The starting design is a 67-residue minibinder that rests its first two helices against arsenate reductase from Bacteroidota.

Target sequence: MNLFYYLDSCDTCKRIMKFLNLPDSVNLREIKSDPVSEKELEKLKELAGSYEALFSKRARLYKERNLKEVNLQEADYKDLLLEHYTFLKRPVLVYKDEIYIGNSKKTTEAASLALRQGL

Starting binder: KITLTREQSIDLKFLLMEIMEDYGDELSKKTRAVINESLDAIEKGLAENPGNIVIIDMTKAIKAANQ

The predicted pose of the binder on its target:
């Protein structure tokens, strides 16, 4: 399953989507209107290696709840990711069983290379 | 208008995107507008100039800076 997870209100996500020029074989998933299920999140965690790798510390709720003062464990990251879509790092590309998480140039260029080679 | 290499244009694009992600809430509305107009201009330049020479029209970003 080839999926691009993004948030429609996130300009960075849309700029990365344009940079990648996603092929039609990649399905778009807007995470506010269609939140990630527990079953999907488990699959993403298997690809990413941890729930922390998927977790965004830039979420407003992370700051509001002062979560940086808490020693979060994997179970906590899982619960938070399921609670609110803003905790998921964005964008996330799953392409041919590889996962590319976040908005860095390094990650985005790696995703771009994979997309060109997999076509 | 400014002229950059394709790699310089991509580097600048991602630098500006990083600033917005890391510091966007702390920036003034004017500064955010300048950055967004610059990103739009870079993206247009990359699309219109497929080779290594990228011409970027900064007119809208300059207008935003003077607001």
């Amino acid at each position: 399953m080839n999926l691009f997870y993004y948030l429609d209100s996130c300009d960075t996500c849309k700029r990365i989507m344009k940079f990648l020029n996603l092929p039609d074989s990649v399905n778009l998933r807007e995470i506010k209107s269609d939140p990630v299920s527990e079953k999907e999140l488990e699959k993403l965690k298997e690809l990413a290696g941890s729930y922390e790798a998927l977790f965004s510390k830039r979420a407003r709720l992370y700051k509001e709840r002062n979560l940086k003062e808490v020693n979060l464990q994997e179970a906590d990251y899982k619960d938070l990711l399921l609670e609110h879509y803003t905790f998921l790092k964005r964008p996330v590309l799953v392409y041919k069983d590889e996962i590319y998480i976040g908005n860095s140039k390094k990650t985005t260029e790696a995703a771009s290379l994979a997309l060109r080679q997999g076509l | 208008k400014i002229t950059l290499t394709r790699e310089q244009s991509i580097d600048l694009k991602f630098l500006l995107m990083e600033i917005m992600e890391d510091y966007g809430d702390e920036l003034s509305k004017k500064t955010r507008a300048v950055i967004n107009e610059s990103l739009d201009a870079i993206e247009k330049g990359l699309a219109e100039n497929p080779g290594n020479i990228v011409i970027i029209d900064m007119t809208k970003a300059i207008k935003a800076a003077n607001q």

On binder helix 1, Ile10, Phe14 and Met17 cover a target patch that includes Ile16 and Phe19, while flanking acidic residues pair with target Lys105 and Arg58. On helix 2, Leu39, Asp40 and Glu43 gather around target Arg15. All structures and binding outcomes here are predictions from modeling, not measurements. Each mutant is made from the running best, initially this design, and compared with it.

## Mutant 1: I10T+E43L

Binder Ile10 lies against target Phe19, and binder Glu43 forms salt bridges with target Arg15 and Lys18. Would I10T+E43L lose grip on the target?

Result: Yes, its predicted grip loosens. No reliable bound structure emerges, so the new contacts are unknown. Lost nonpolar contact and lost charge pairing could each contribute.

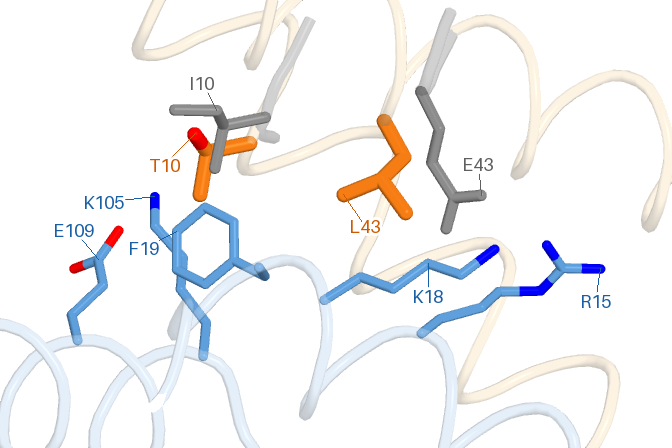
I10T+E43L near target Arg15, Lys18 and Phe19, with old side chains gray, new ones orange and target residues blue. These views use one predicted model apiece and draw its polar contacts as dashes; the description keeps to bonds found in a majority of the models.

## Mutant 2: E43L

Binder Glu43 leans on target Arg15 besides forming its two salt bridges. True or false: relative to the running best, E43L alone would favor binding?

Result: False; it is predicted to disfavor binding. The binder's placement is uncertain, but in this background leucine apparently fails to repay the lost salt bridges.

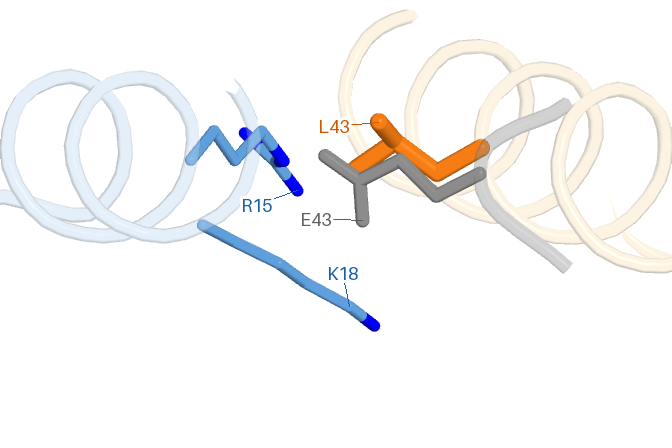
E43L beside target Arg15 and Lys18.

## Mutant 3: K13L

Lys13, on binder helix 1, only grazes target Arg15 and Phe19. Which tag fits K13L: better, worse or tie?

Result: Better, by a large predicted margin, and it becomes the running best. Leu13 just brushes target Phe19, so new contact hardly explains the gain. Removing a positive charge near target Arg15 may be what helps.

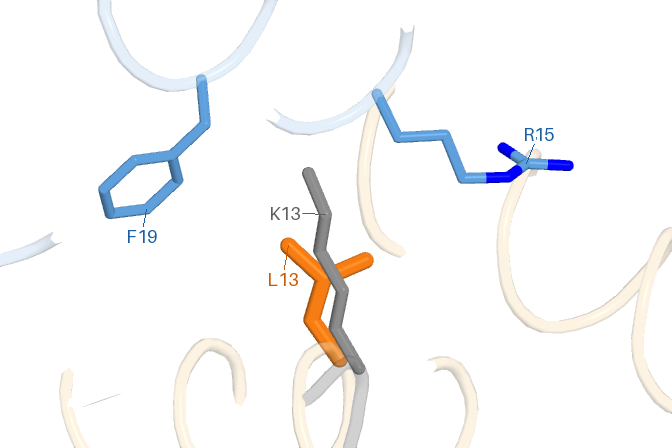
K13L beside target Arg15 and Phe19.

## Mutant 4: L13F+F14R

Binder Leu13 skims target Phe19, while binder Phe14 nestles among target Phe19, Ser104, Lys105 and Thr108. Would L13F+F14R lose grip?

Result: Yes, the modeled grip loosens greatly, leaving no dependable pose. Arginine probably suits the ring's site poorly, bringing positive charge near target Lys105, though L13F may share the blame.

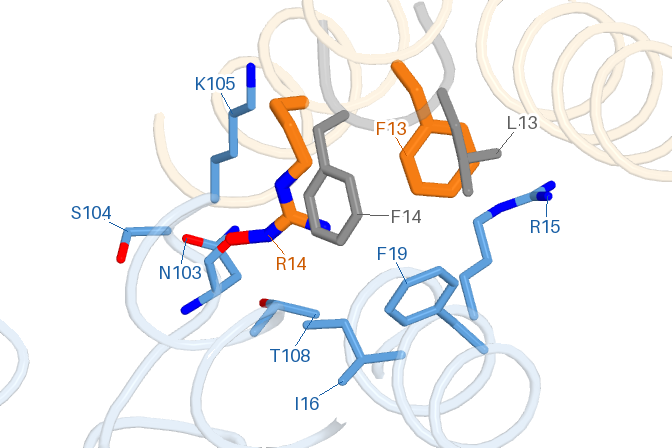
L13F+F14R with target Arg15, Phe19, Ser104, Lys105 and Thr108.

## Mutant 5: F14W+L39F

Binder Phe14 sits between target Phe19 and the segment around Lys105, and binder Leu39 rests on target Arg15. True or false: F14W+L39F would favor binding?

Result: False; predicted binding is far weaker. Both new rings keep the old partners, and Trp14 adds a hydrogen bond to the backbone of target Asn103. Target Arg15 gains a hydrogen bond from binder Asn36 but loses its packing with binder Met17 and Glu43. The extra bulk may spoil the neighbors' fit.

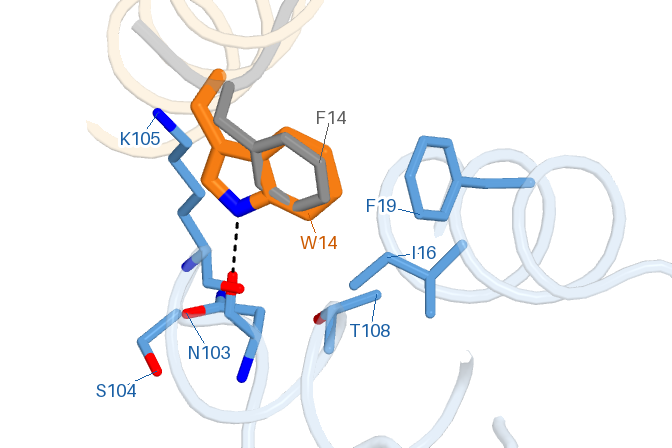
F14W among target Phe19, Asn103, Ser104, Lys105 and Thr108.

## Mutant 6: E26K+E43L

Glu26, on binder helix 1, has no lasting target contact, while binder Glu43 pairs with target Arg15 and Lys18. Is E26K+E43L better, worse or a tie?

Result: Better in the prediction, and both mutations join K13L in the running best. Leu43 lies against target Arg15 and Phe19, binder Leu13 settles onto that same ring, and binder Asn36 hydrogen-bonds to the arginine. Since E43L alone hurts the starting design, context seems to matter. Leu13 may now complete a shared nonpolar patch, or E26K may help indirectly.

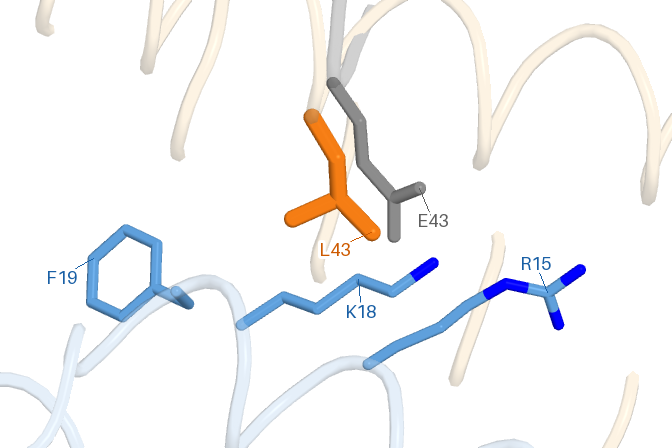
E43L with target Arg15, Lys18 and Phe19.

## Mutant 7: D11W

Asp11, on binder helix 1, forms a salt bridge with target Lys105. Would D11W weaken the grip?

Result: No, the predicted grip stays about the same, and the mutation is not kept. Trp11 lies against target Lys105, so contact with the lysine's hydrocarbon stem may offset the lost charge pair.

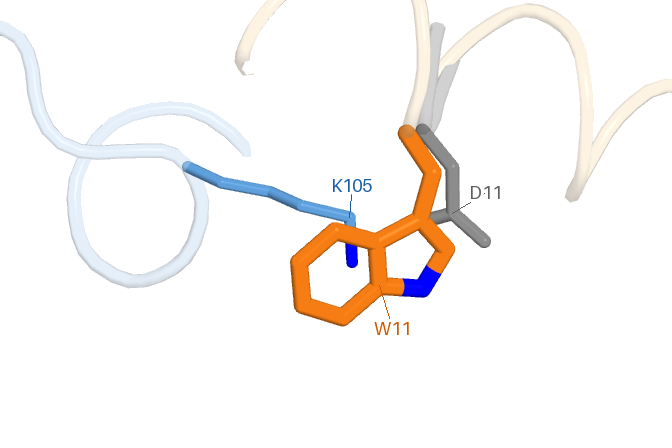
D11W beside target Lys105.

## Mutant 8: F14L+L39S

Binder Phe14 touches target Phe19, Ser104, Lys105 and Thr108, and binder Leu39 meets target Arg15. True or false: F14L+L39S would favor binding?

Result: False; it is expected to disfavor binding strongly. No trustworthy pose is found. Shrinking both side chains likely strips packing from both helices, but their shares cannot be separated.

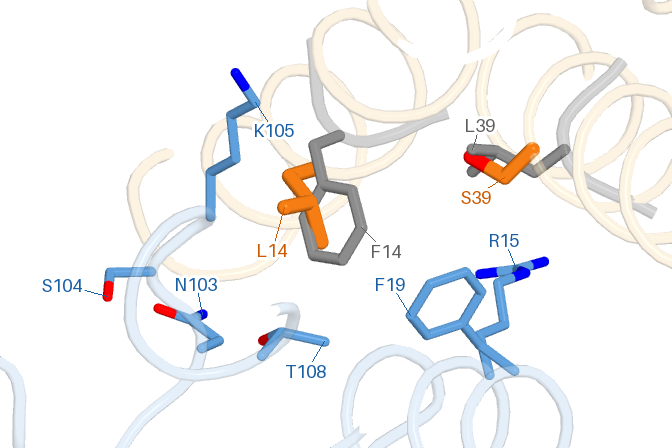
F14L+L39S with target Arg15, Phe19, Lys105 and Thr108.

## Mutant 9: I53E+K63E

Neither Ile53, on binder strand 2, nor Lys63, on helix 3, steadily touches the target. Which tag fits I53E+K63E: better, worse or tie?

Result: Better, as computed, and both are carried forward. The contacts do not explain this: neither glutamate engages the target, and binder Asn36 loses its backbone hydrogen bond to target Arg15. A more negative binder may be drawn to this positively charged site from a distance.

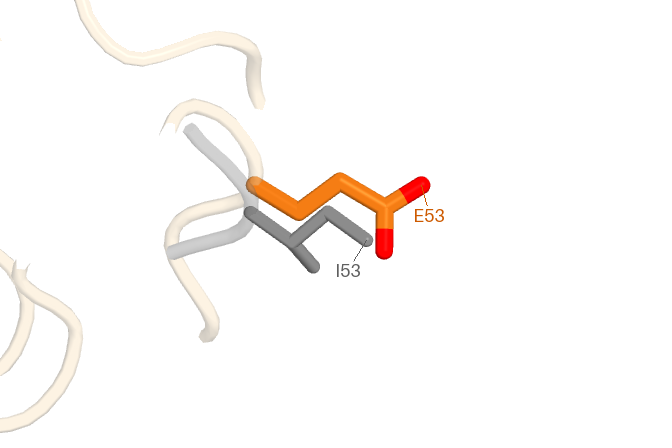
I53E, with no target residue close enough to draw.

## Mutant 10: D25E

Asp25, on binder helix 1, has no regular partner on the target. Would D25E lose grip?

Result: No, the modeled grip is essentially unchanged, and Asp25 stays. Glutamate keeps the charge and just reaches target Arg60, probably too lightly to matter.

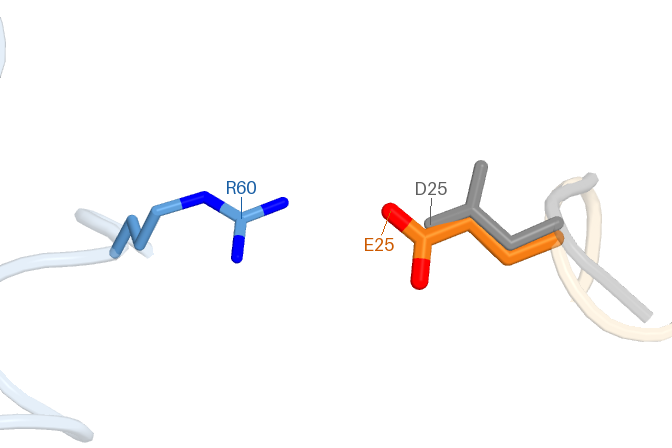
D25E near target Arg60.

## Mutant 11: I10W+L43W

Binder Ile10 contacts target Phe19 and Lys105, and binder Leu43 contacts target Arg15 and Phe19. True or false: I10W+L43W would favor binding?

Result: False; predicted binding falls sharply. Trp10 meets target Lys105, Thr108 and Glu109, while Trp43 spreads across target Arg15, Ile16, Phe19 and Thr108. The binder shifts, gaining contacts through its Arg6 and Ala47. However, binder Asp11 parts from target Lys105, Leu13 from target Phe19, and Phe14 from target Thr108. The large rings seem to push the binder out of a better seat.

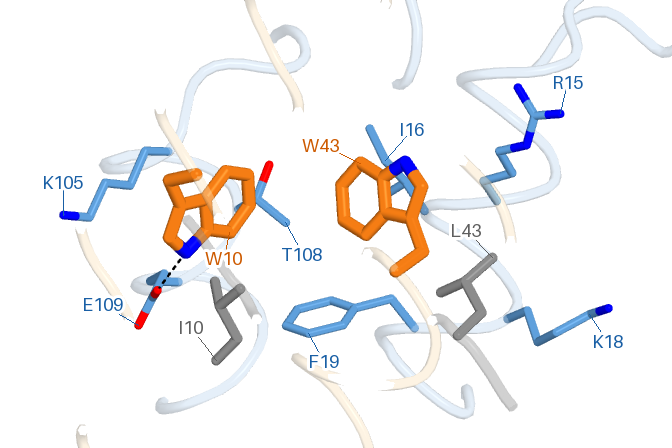
I10W+L43W with target Arg15, Ile16, Phe19, Lys105, Thr108 and Glu109.

## Mutant 12: F14L+L43V

Binder Phe14 now rests on target Ser104, Lys105 and Thr108, and binder Leu43 on target Arg15 and Phe19. Is F14L+L43V better, worse or a tie?

Result: Worse, by a wide computed margin, with no clear bound arrangement. Both replacements remain nonpolar, suggesting that size and shape matter at one or both positions.

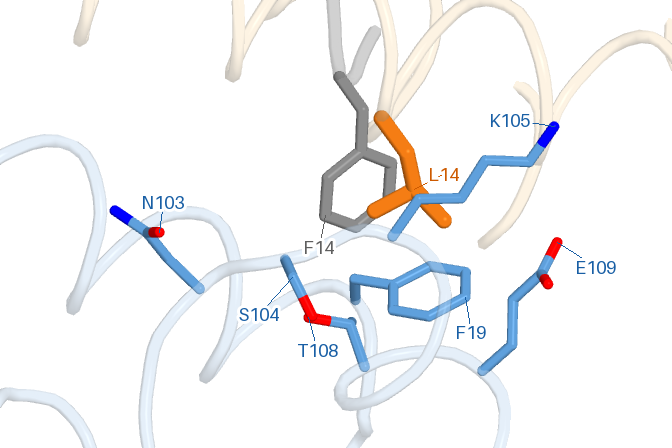
F14L near target Phe19, Ser104, Lys105 and Thr108.

## Mutant 13: D11L+D22E

On binder helix 1, Asp11 pairs with target Lys105 and Asp22 with target Arg58. Would D11L+D22E loosen the grip?

Result: No, the expected grip is about equal, and neither mutation is kept. Leu11 presses against target Lys105, and Glu22 preserves the bridge to target Arg58. Packing again appears able to replace charge at position 11.

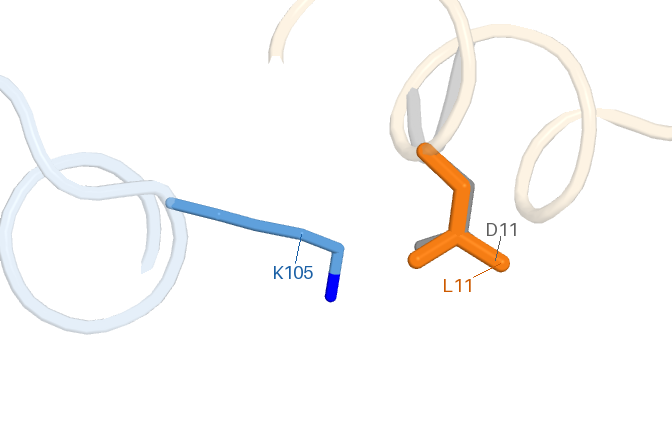
D11L beside target Lys105.

## Mutant 14: D22P

Binder Asp22 holds target Arg58 through a salt bridge. True or false: D22P would favor binding?

Result: False; binding is predicted to weaken. Pro22 makes no steady target contact. The missing bridge is a likely cause, and proline, which lacks a backbone amide hydrogen, may also disturb the helix.

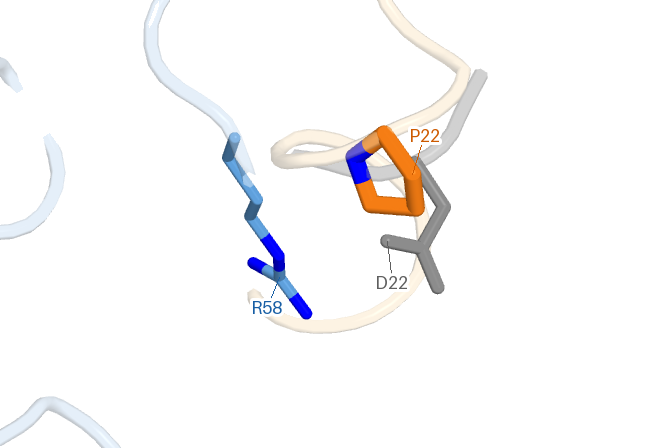
D22P near target Arg58.

## Mutant 15: E7Q+F14D

Glu7, on binder helix 1, has no persistent target contact in the running best, while binder Phe14 lies against target Ser104, Lys105 and Thr108. Which tag fits E7Q+F14D: better, worse or tie?

Result: Worse, with a large predicted loss and no reliable pose. Replacing a packed ring with a small charged group is the likelier cause, although F14D is not tested alone.

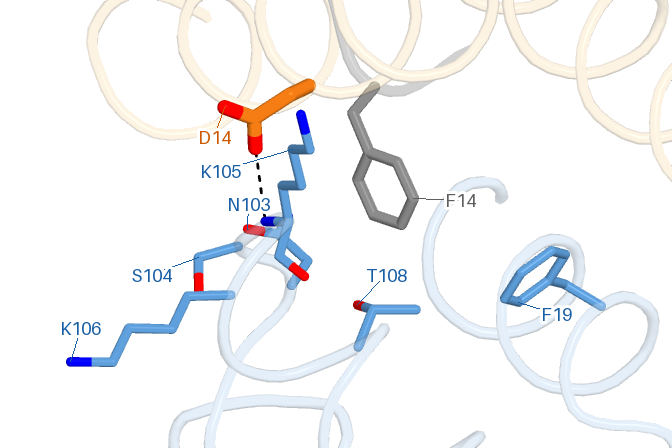
F14D with target Phe19, Ser104, Lys105 and Thr108.

## Mutant 16: L27F+I56V

Binder Leu27, in a loop, and Ile56, on strand 2, lack steady target contacts. Would L27F+I56V lose grip?

Result: No, the predicted grip is much the same, and the running best stands. Neither new side chain engages the target, which probably explains the tie.

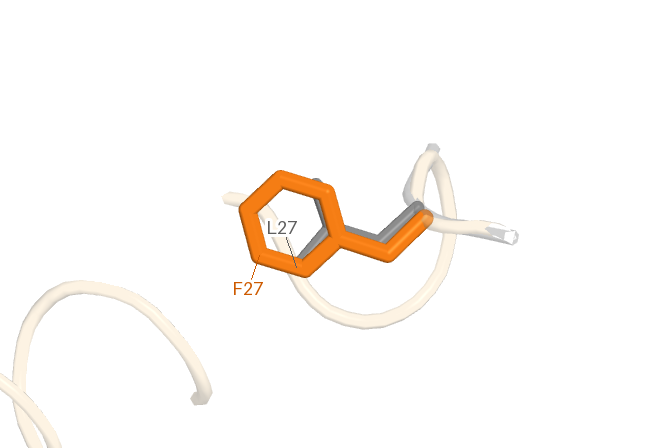
L27F, with no target residue near enough to show.

## What the target wants

The overall best carries K13L+E26K+E43L+I53E+K63E and is predicted to bind far better than the start, with a confidently modeled interface.

Final binder: KITLTREQSIDLLFLLMEIMEDYGDKLSKKTRAVINESLDAILKGLAENPGNEVIIDMTKAIEAANQ

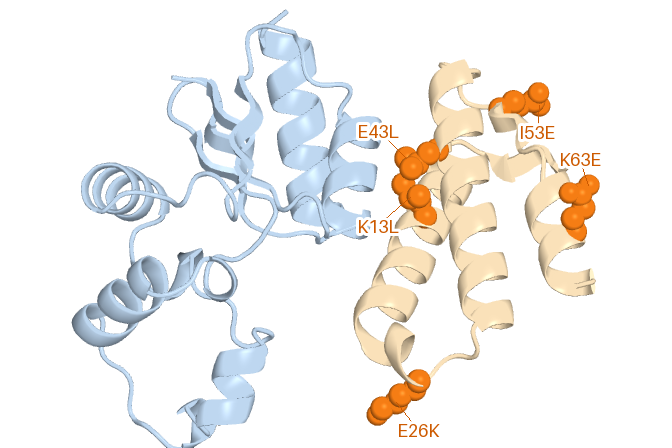
The final complex, with the target pale blue, the binder pale orange and side chains that differ from the start as orange spheres.

The predictions favor medium-sized nonpolar side chains around target Phe19, supplied by binder Ile10, Leu13, Leu43 and Leu46. Leucine at 13 in place of lysine is the clearest single gain, whereas leucine at 43 is favored only in company with K13L and E26K. Binder position 14 appears to want phenylalanine: every mutant replacing it fares far worse, though each carries a second mutation.

Around this center, the favored design complements the target's positive residues. Binder Met17 and Leu39 pack against target Arg15, while binder Asn36 and Asp40 give it polar partners. Binder Glu21 hydrogen-bonds to target Thr12, and either acidic residue at 22 pairs with target Arg58. Position 11 accepts an acidic or a nonpolar partner for target Lys105, and extra negative charge away from the interface may help. The predictions argue against lysine at 13, proline at 22, and enlarging or shrinking the central packing residues in pairs.